# Designing a minibinder for an AtuA-like ferredoxin-fold protein

The target is a bacterial AtuA-like ferredoxin-fold domain-containing protein.

Target sequence: MKIALSEIAYARSGDKGSQANIGLIAYNEKGYALLEKKLTLPLLLSYFSPLNPNQIIRYDLPNLLAFNIILKGVLKGGASECLSLDSQGKSLGQALLNLELELTEDERKEASSYKETK

Starting binder sequence: ETYVERIYKEFNKPTTKEQRRKARKVFFEFVDISPYAWDDGGDDEFVRRELRRLLRRLKKIVQ

A model of the two together, with the target as the first chain:
Amino acid sequence: MKIALSEIAYARSGDKGSQANIGLIAYNEKGYALLEKKLTLPLLLSYFSPLNPNQIIRYDLPNLLAFNIILKGVLKGGASECLSLDSQGKSLGQALLNLELELTEDERKEASSYKETK
Amino acid sequence: ETYVERIYKEFNKPTTKEQRRKARKVFFEFVDISPYAWDDGGDDEFVRRELRRLLRRLKKIVQ
């Protein structure tokens, strides 16, 4: 089933010039493991391709159940389908939360719990 | 070693729920200012001061 990242994680973002930084935190260890495996650099490049990034870097923070995702060479020259992103440049985190993953029903149930086991 | 690399090492040290809760707050503050730090803003005194402040707070959390 397709689920949005917002069902298994939360995010914030900031930007400066042509660079954006997204902090993504899974609700629990199951969600982190699914994201580590499925939220690949090719997938992120495809999802953010309308912003024409020069580079995407994913830095993993397993002890926080978090990812730091850096988009380089974005926000140049303004007009994109995401005018709200330009006026709310700090909302690229919200854009990421709309990315959909294919999960099983059990995976969705386990990853959507707000309770960490560690 | 850059400030960013040092901060990432500290973000990998929390071992308890309380340490993680506190470190995640610092993490989102770091996310807010880190675009300035990844760019040529590394010479910016304000950014260096903020990164040092966040690093100091983070080290206390994981002590």

Every structure and outcome here reflects a computed view of the interface, with nothing measured in a laboratory.

## Helix 2 and the target's strands

If Phe27 to Leu, Phe28 to His and Pro35 to Ala were adopted in the binder, would they be worth keeping?

No, predicted binding declines, so the starting design remains the template, the best design so far. Phe27 spreads across the target's Gly23, Ile25, Leu61, Leu64, Ala66 and Asn68, whereas Leu reaches only Ile25 and Leu61. His28 and Ala35 also cover less of the target's strands. Thinner packing probably explains the decline, though no single substitution can be blamed.

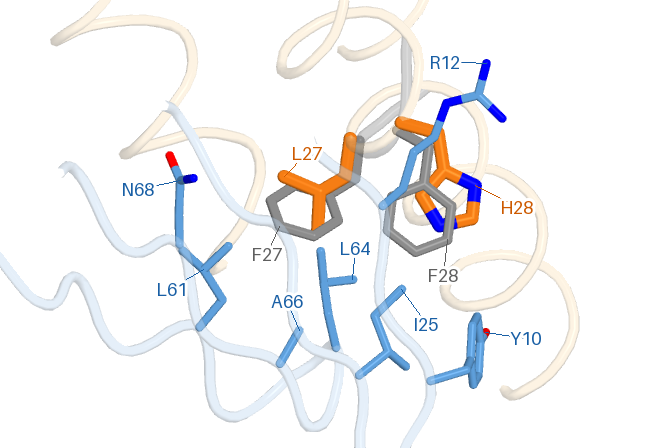
Phe27 to Leu and Phe28 to His, with old side chains gray, new ones orange, and target residues including Ile25 and Leu61 blue. Each close-up shows one of several predicted models, with close polar atoms joined by dashes; some don't hold up in repeat predictions, and the text doesn't count them.

How do Arg20 to Lys, Ala23 to Val and Phe27 to Lys affect recognition of the target?

Predicted recognition suffers badly. The binder shifts, and Lys20 lacks arginine's salt bridge to the target's Glu116. Lys27 hydrogen bonds to the backbone of target Leu64 but gives up much of the ring's packing, and a charge is probably costly on this nonpolar patch. Val23, like Ala, only grazes the target.

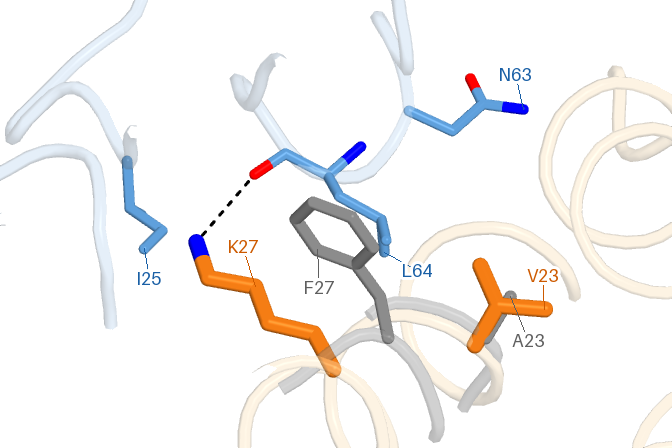
Phe27 to Lys and Ala23 to Val near target Ile25, Asn63 and Leu64, with the old binder laid onto the new pose.

Does the mutant with Phe11 to His and Val31 to Leu retain, exceed or fall short of the template's binding?

It is predicted to fall far short. Val31 fits against the target's Ser13, Asn21, Ile22 and Gly23, while Leu meets Arg12 and Gly23, suggesting that a longer side chain cannot settle in the same spot. His11 still touches the target's Leu61 and Leu64, but is a more polar partner for them.

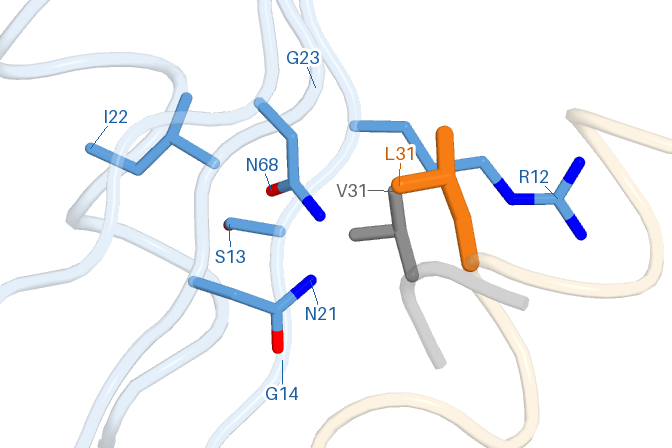
Val31 to Leu beside target Arg12, Ser13, Asn21 and Gly23.

## The ends of helix 2 and the Glu116 edge

Do Lys17 to Ile and Tyr36 to Ala make this a better binder?

No, it is predicted to be about the same, and the template stays. Ile17 rests against the target's Glu116, giving up lysine's hydrogen bond to that backbone and its contact with target Lys118. Ala36 still touches the target's Lys16, so the tyrosine ring appears dispensable.

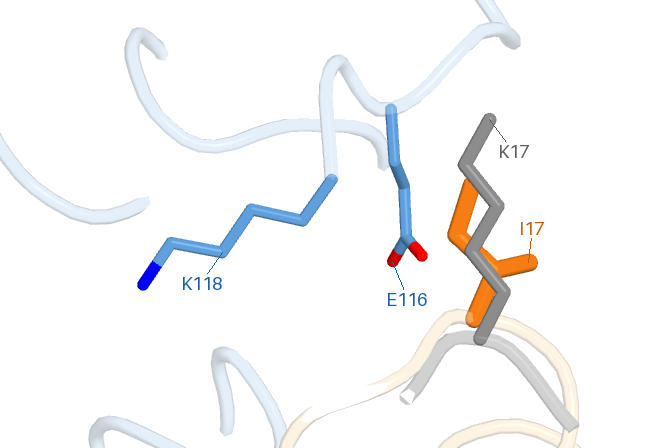
Lys17 to Ile beside target Glu116 and Lys118.

Do Asn12 to Ala and Lys17 to Leu help the binder stick to the target?

Yes, predicted binding improves, and this mutant becomes the template. Ala12 keeps the hydrogen bond to the target's Asn63, which needs only the binder's backbone, and binder Phe11 gains another. Leu17 lies against the target's Glu116 and Lys118. Removing a positive charge beside Lys118 may help, but Ile did that without a gain, so side-chain shape or the accompanying substitutions may matter.

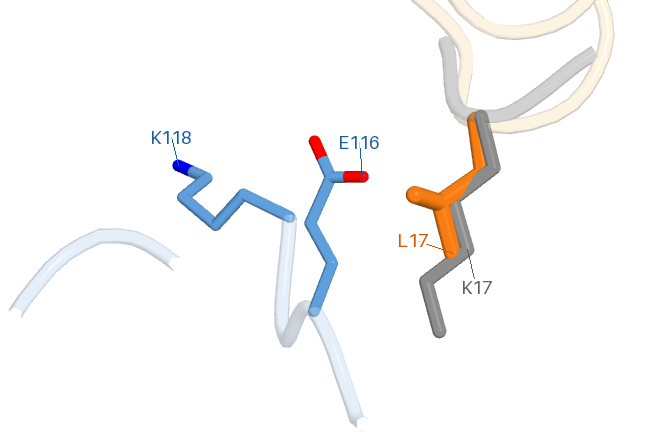
Lys17 to Leu beside target Glu116 and Lys118.

Would Ala12 to Tyr, Arg20 to Gln and Arg24 to Val be worth keeping?

No, modelled binding declines. Both arginines form salt bridges with the target's Glu116 and lean on its Leu64. Gln20 hardly reaches the target, while Val24 meets its Tyr10 and Ile25. Tyr12 loses the backbone bond to target Asn63, and the binder shifts. The lost charge pairing is a plausible cause.

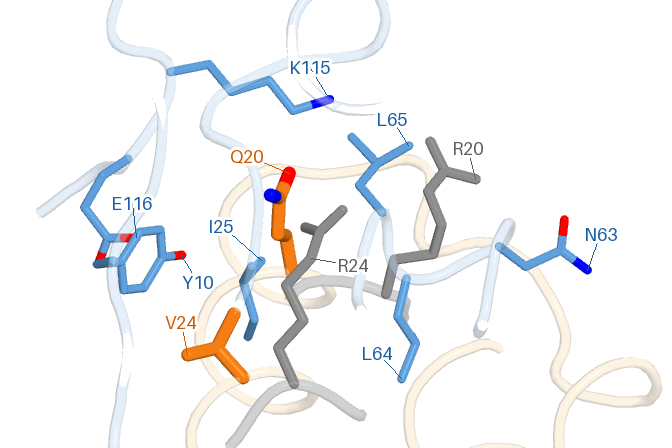
Arg24 to Val and Arg20 to Gln near target Ile25, Leu64 and Glu116.

What do Asp32 to Glu, Ser34 to Gln and Trp38 to Ala do to recognition?

Predicted recognition improves, and all three enter the template. Where Ser34 only brushes the surface, the longer Gln hydrogen bonds to the target's Asn21 and Asn68. Glu32 preserves the salt bridge to target Arg12. Ala38 gives up tryptophan's contacts with the target's Tyr59, Asn68 and Ile70. The new hydrogen bonds may outweigh that loss, although Gln34 is not tested alone.

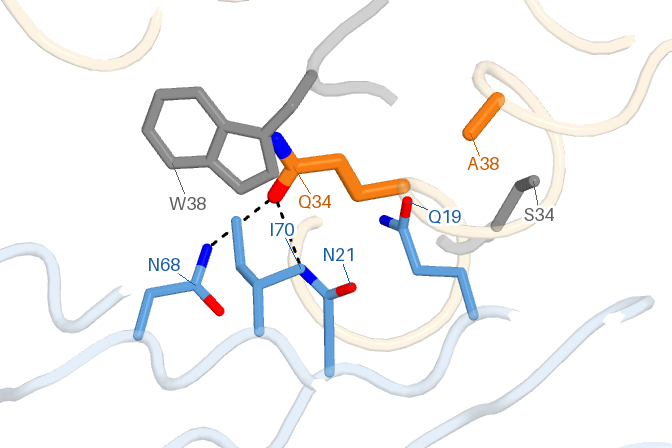
Trp38 to Ala and Ser34 to Gln near target Asn21, Asn68 and Ile70, with the old binder laid onto the new pose.

## Around the target's Ile25 and Leu61

Does the mutant with Phe11 to Met, Ala12 to Gln and Phe27 to Tyr match, exceed or fall short of the template?

Its computed binding falls far short. Met11 keeps the contacts of Phe, while Gln12 loses the backbone bond to the target's Asn63. Tyr27 gains a hydrogen bond to the backbone of target Phe67 but leaves target Leu64. Burying a hydroxyl may cost more than that bond repays.

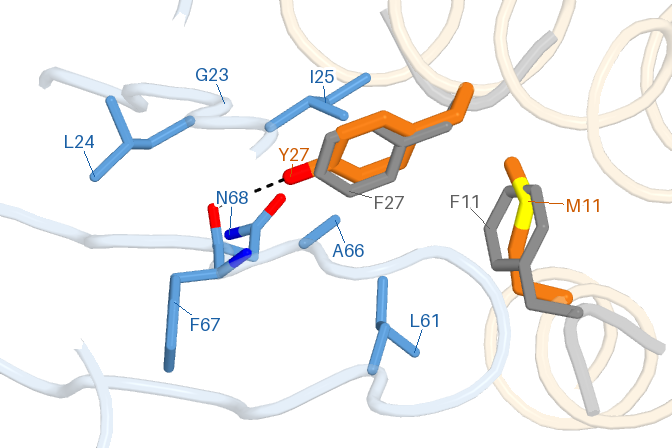
Phe27 to Tyr and Phe11 to Met near target Ile25, Leu61 and Phe67.

Does the binder stick better with Tyr8 to Val, Ala23 to Val and Arg24 to Val?

No, predicted binding is much worse. Val8 touches the target's Leu61 but loses tyrosine's contact with Tyr59 and hydrogen bond to Asn68. Val24 keeps target Ile25 while losing the bonds to Glu116 and the Leu64 backbone. Val23 still meets target Leu64. The binder shifts, probably because short valines cannot replace the long, polar-tipped anchors at 8 and 24.

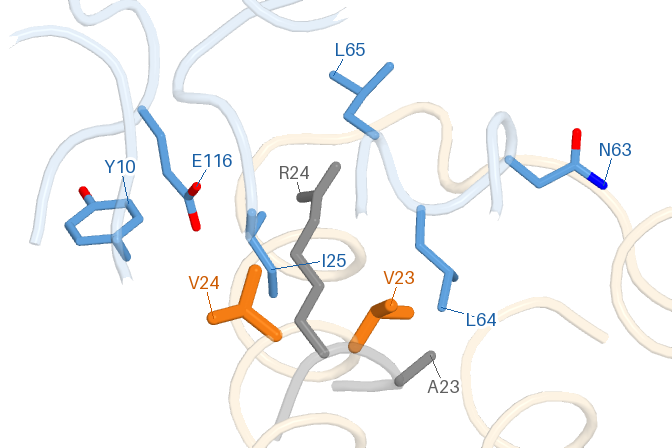
Arg24 to Val and Ala23 to Val near target Ile25, Leu64 and Glu116.

Do Lys13 to Leu and Phe28 to Leu make a better binder?

No, the prediction is for a worse one. Position 13 only skims the target's Asn63 either way. Leu28 retains the target's Tyr10, Arg12 and Ile25 but misses Ala11 and Gly23, suggesting that a flat ring covers this stretch of strands better than a branched chain does.

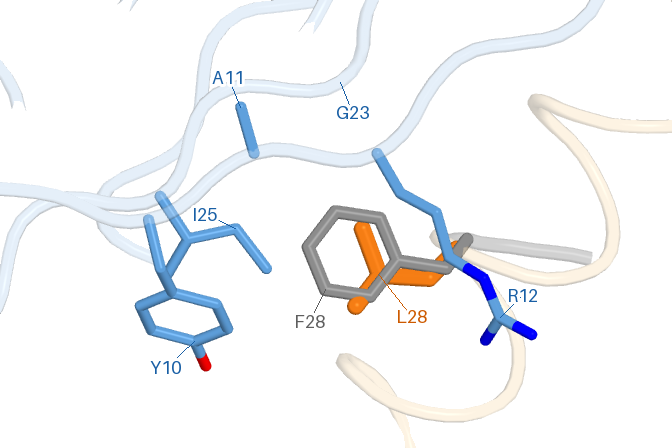
Phe28 to Leu beside target Tyr10, Ala11, Arg12, Gly23 and Ile25.

If Val31 to Met and Glu32 to Asp were adopted, would they deserve to stay?

No, predicted binding declines sharply. The shorter Asp32 loses the salt bridge to the target's Arg12, although Asp makes it in an earlier template. Met31 keeps valine's partners and adds target Ser13, yet the binder's Phe27, Phe28 and Pro35 all lose some contact. Extra bulk at 31 may disturb how the helix sits.

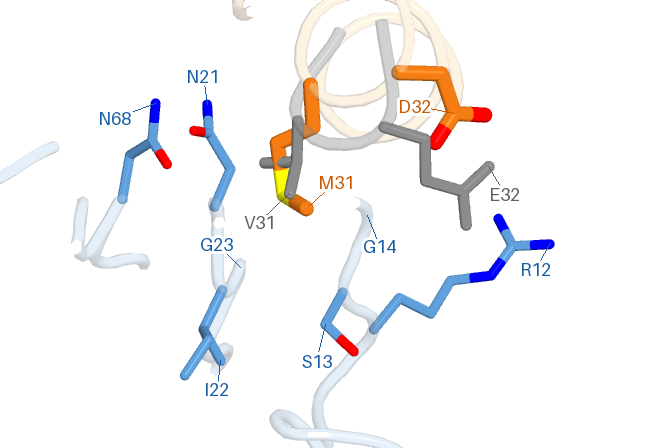
Val31 to Met and Glu32 to Asp near target Arg12, Ser13 and Asn21.

How does recognition respond to Phe11 to Leu and Ala12 to Glu?

Predicted recognition is essentially the same, so the template is unchanged. Leu11 still nestles against the target's Leu61 and Leu64, and both new residues keep their backbone bonds to target Asn63. Position 11 apparently can manage without an aromatic ring.

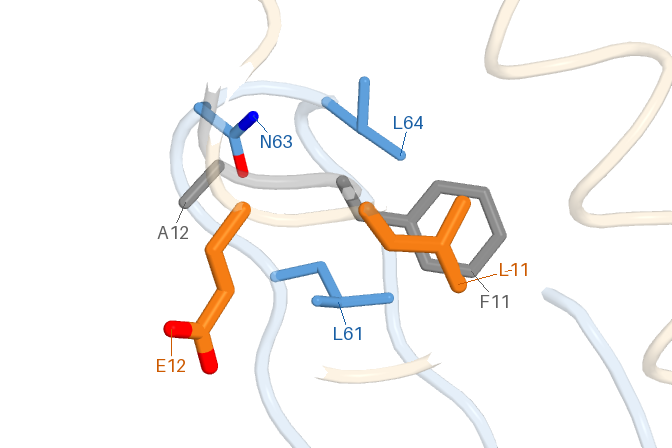
Phe11 to Leu and Ala12 to Glu beside target Leu61, Asn63 and Leu64.

With Arg20 to Tyr and Phe27 to Glu, does binding hold, rise or fall?

It is predicted to fall far below the template's. The binder cannot be placed reliably on the target, so there are no new contacts to interpret. Likely liabilities are a carboxylate facing the target's nonpolar Ile25 and Leu61, and the removal of a positive partner for its Glu116.

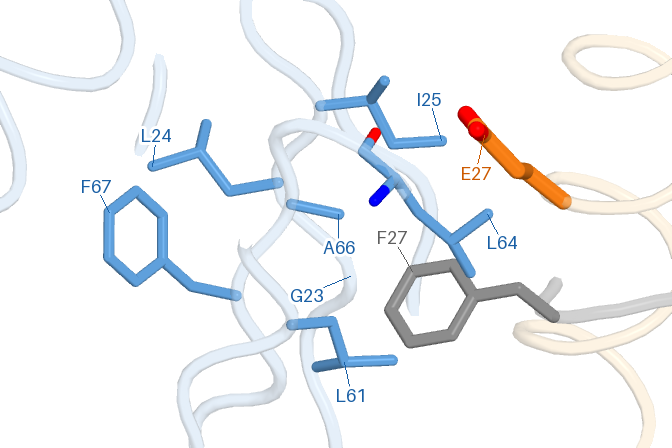
Phe27 to Glu with target Ile25, Leu61, Leu64 and Ala66.

## The flanks near the target's Asn21 and Asn63

Do Ala23 to Asp and Gln34 to Leu make the binder stick better?

No, modelled binding worsens. Leu34 touches the target's Asn21 but has no amide to hydrogen bond with it or with Asn68. Asp23 largely loses alanine's contact with target Leu64. Each seems mismatched, with a nonpolar group facing amides and a charge facing a leucine.

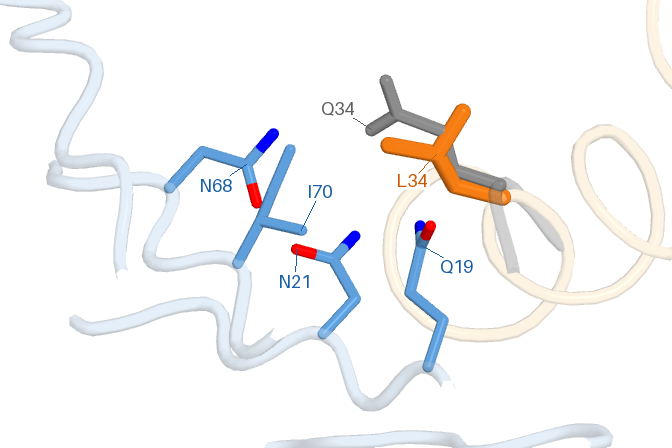
Gln34 to Leu beside target Gln19, Asn21 and Asn68.

Is the binder any better with Pro14 to Asn and Arg24 to Lys?

No, it is predicted to be worse. In the loop, Asn14 loses proline's backbone bond to the target's Asn63. Lys24 keeps the packing and the salt bridge to target Glu116, but not the hydrogen bond to the backbone of target Leu64. Charge alone may not replace arginine, and proline's rigidity may also matter.

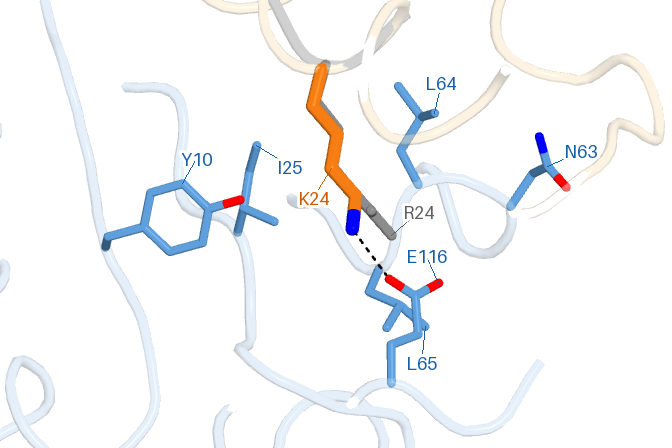
Arg24 to Lys beside target Ile25, Leu64 and Glu116.

Would Phe28 to Trp and Pro35 to Glu be worth adopting?

No, predicted binding declines. Trp28 meets the same target residues as Phe, so its contacts do not explain the result. Pro35 lies against the target's Asp15, Lys16, Gln19, Ala20 and Asn21, whereas Glu reaches only Gly14 and Lys16. The compact proline ring probably fits this surface better.

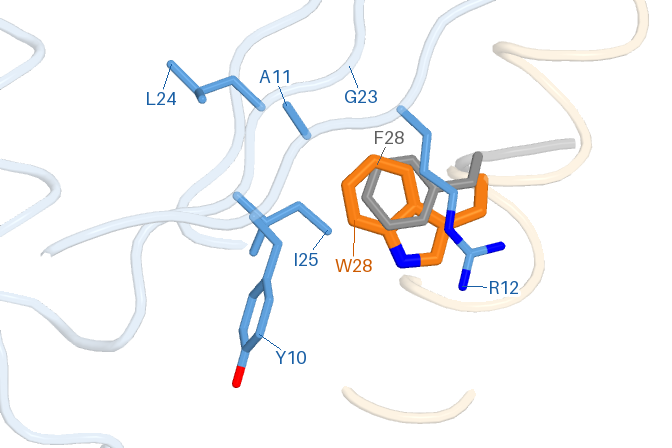
Phe28 to Trp beside target Tyr10, Arg12, Gly23 and Ile25.

## The whole interface

The best design carries Asn12 to Ala, Lys17 to Leu, Asp32 to Glu, Ser34 to Gln and Trp38 to Ala. It is predicted to bind far better than the starting design, and its interface is modelled with confidence.

Final binder sequence: ETYVERIYKEFAKPTTLEQRRKARKVFFEFVEIQPYAADDGGDDEFVRRELRRLLRRLKKIVQ

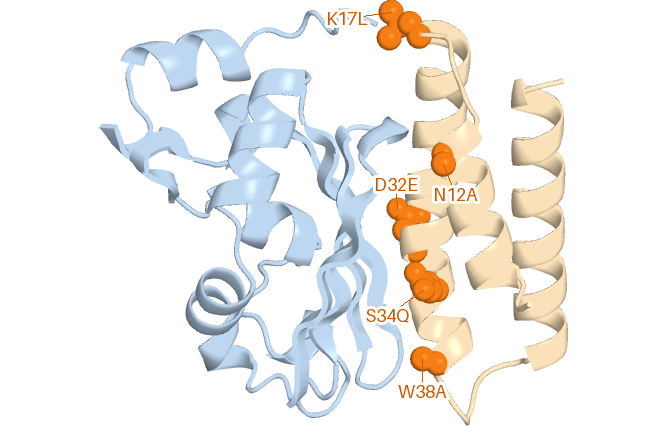
The final complex, with the target pale blue, the binder pale orange and the substituted side chains as orange spheres.

What does this target want from a binder?

Because the substitutions come in groups, each position's preference is an inference. The predictions favor a nonpolar face on helix 2, with Phe27 and Phe28 around the target's Gly23 and Ile25, followed by a small Val31 and a compact Pro35. From helix 1, they favor Tyr8 and a hydrophobic residue at 11, Phe or Leu, near target Leu61.

Around that core they favor long polar side chains: Arg20 and Arg24 for the target's Glu116, Glu32 for its Arg12, and Gln34 for its Asn21 and Asn68. The binder's backbone around Ala12 and Pro14 holds target Asn63. Leu suits position 17, and large rings at 36 and 38 appear unnecessary.

The predictions disfavor a charge or hydroxyl at 27, extra bulk at 31, replacing Phe28 or Pro35, shortening either arginine, and losing the amide at 34.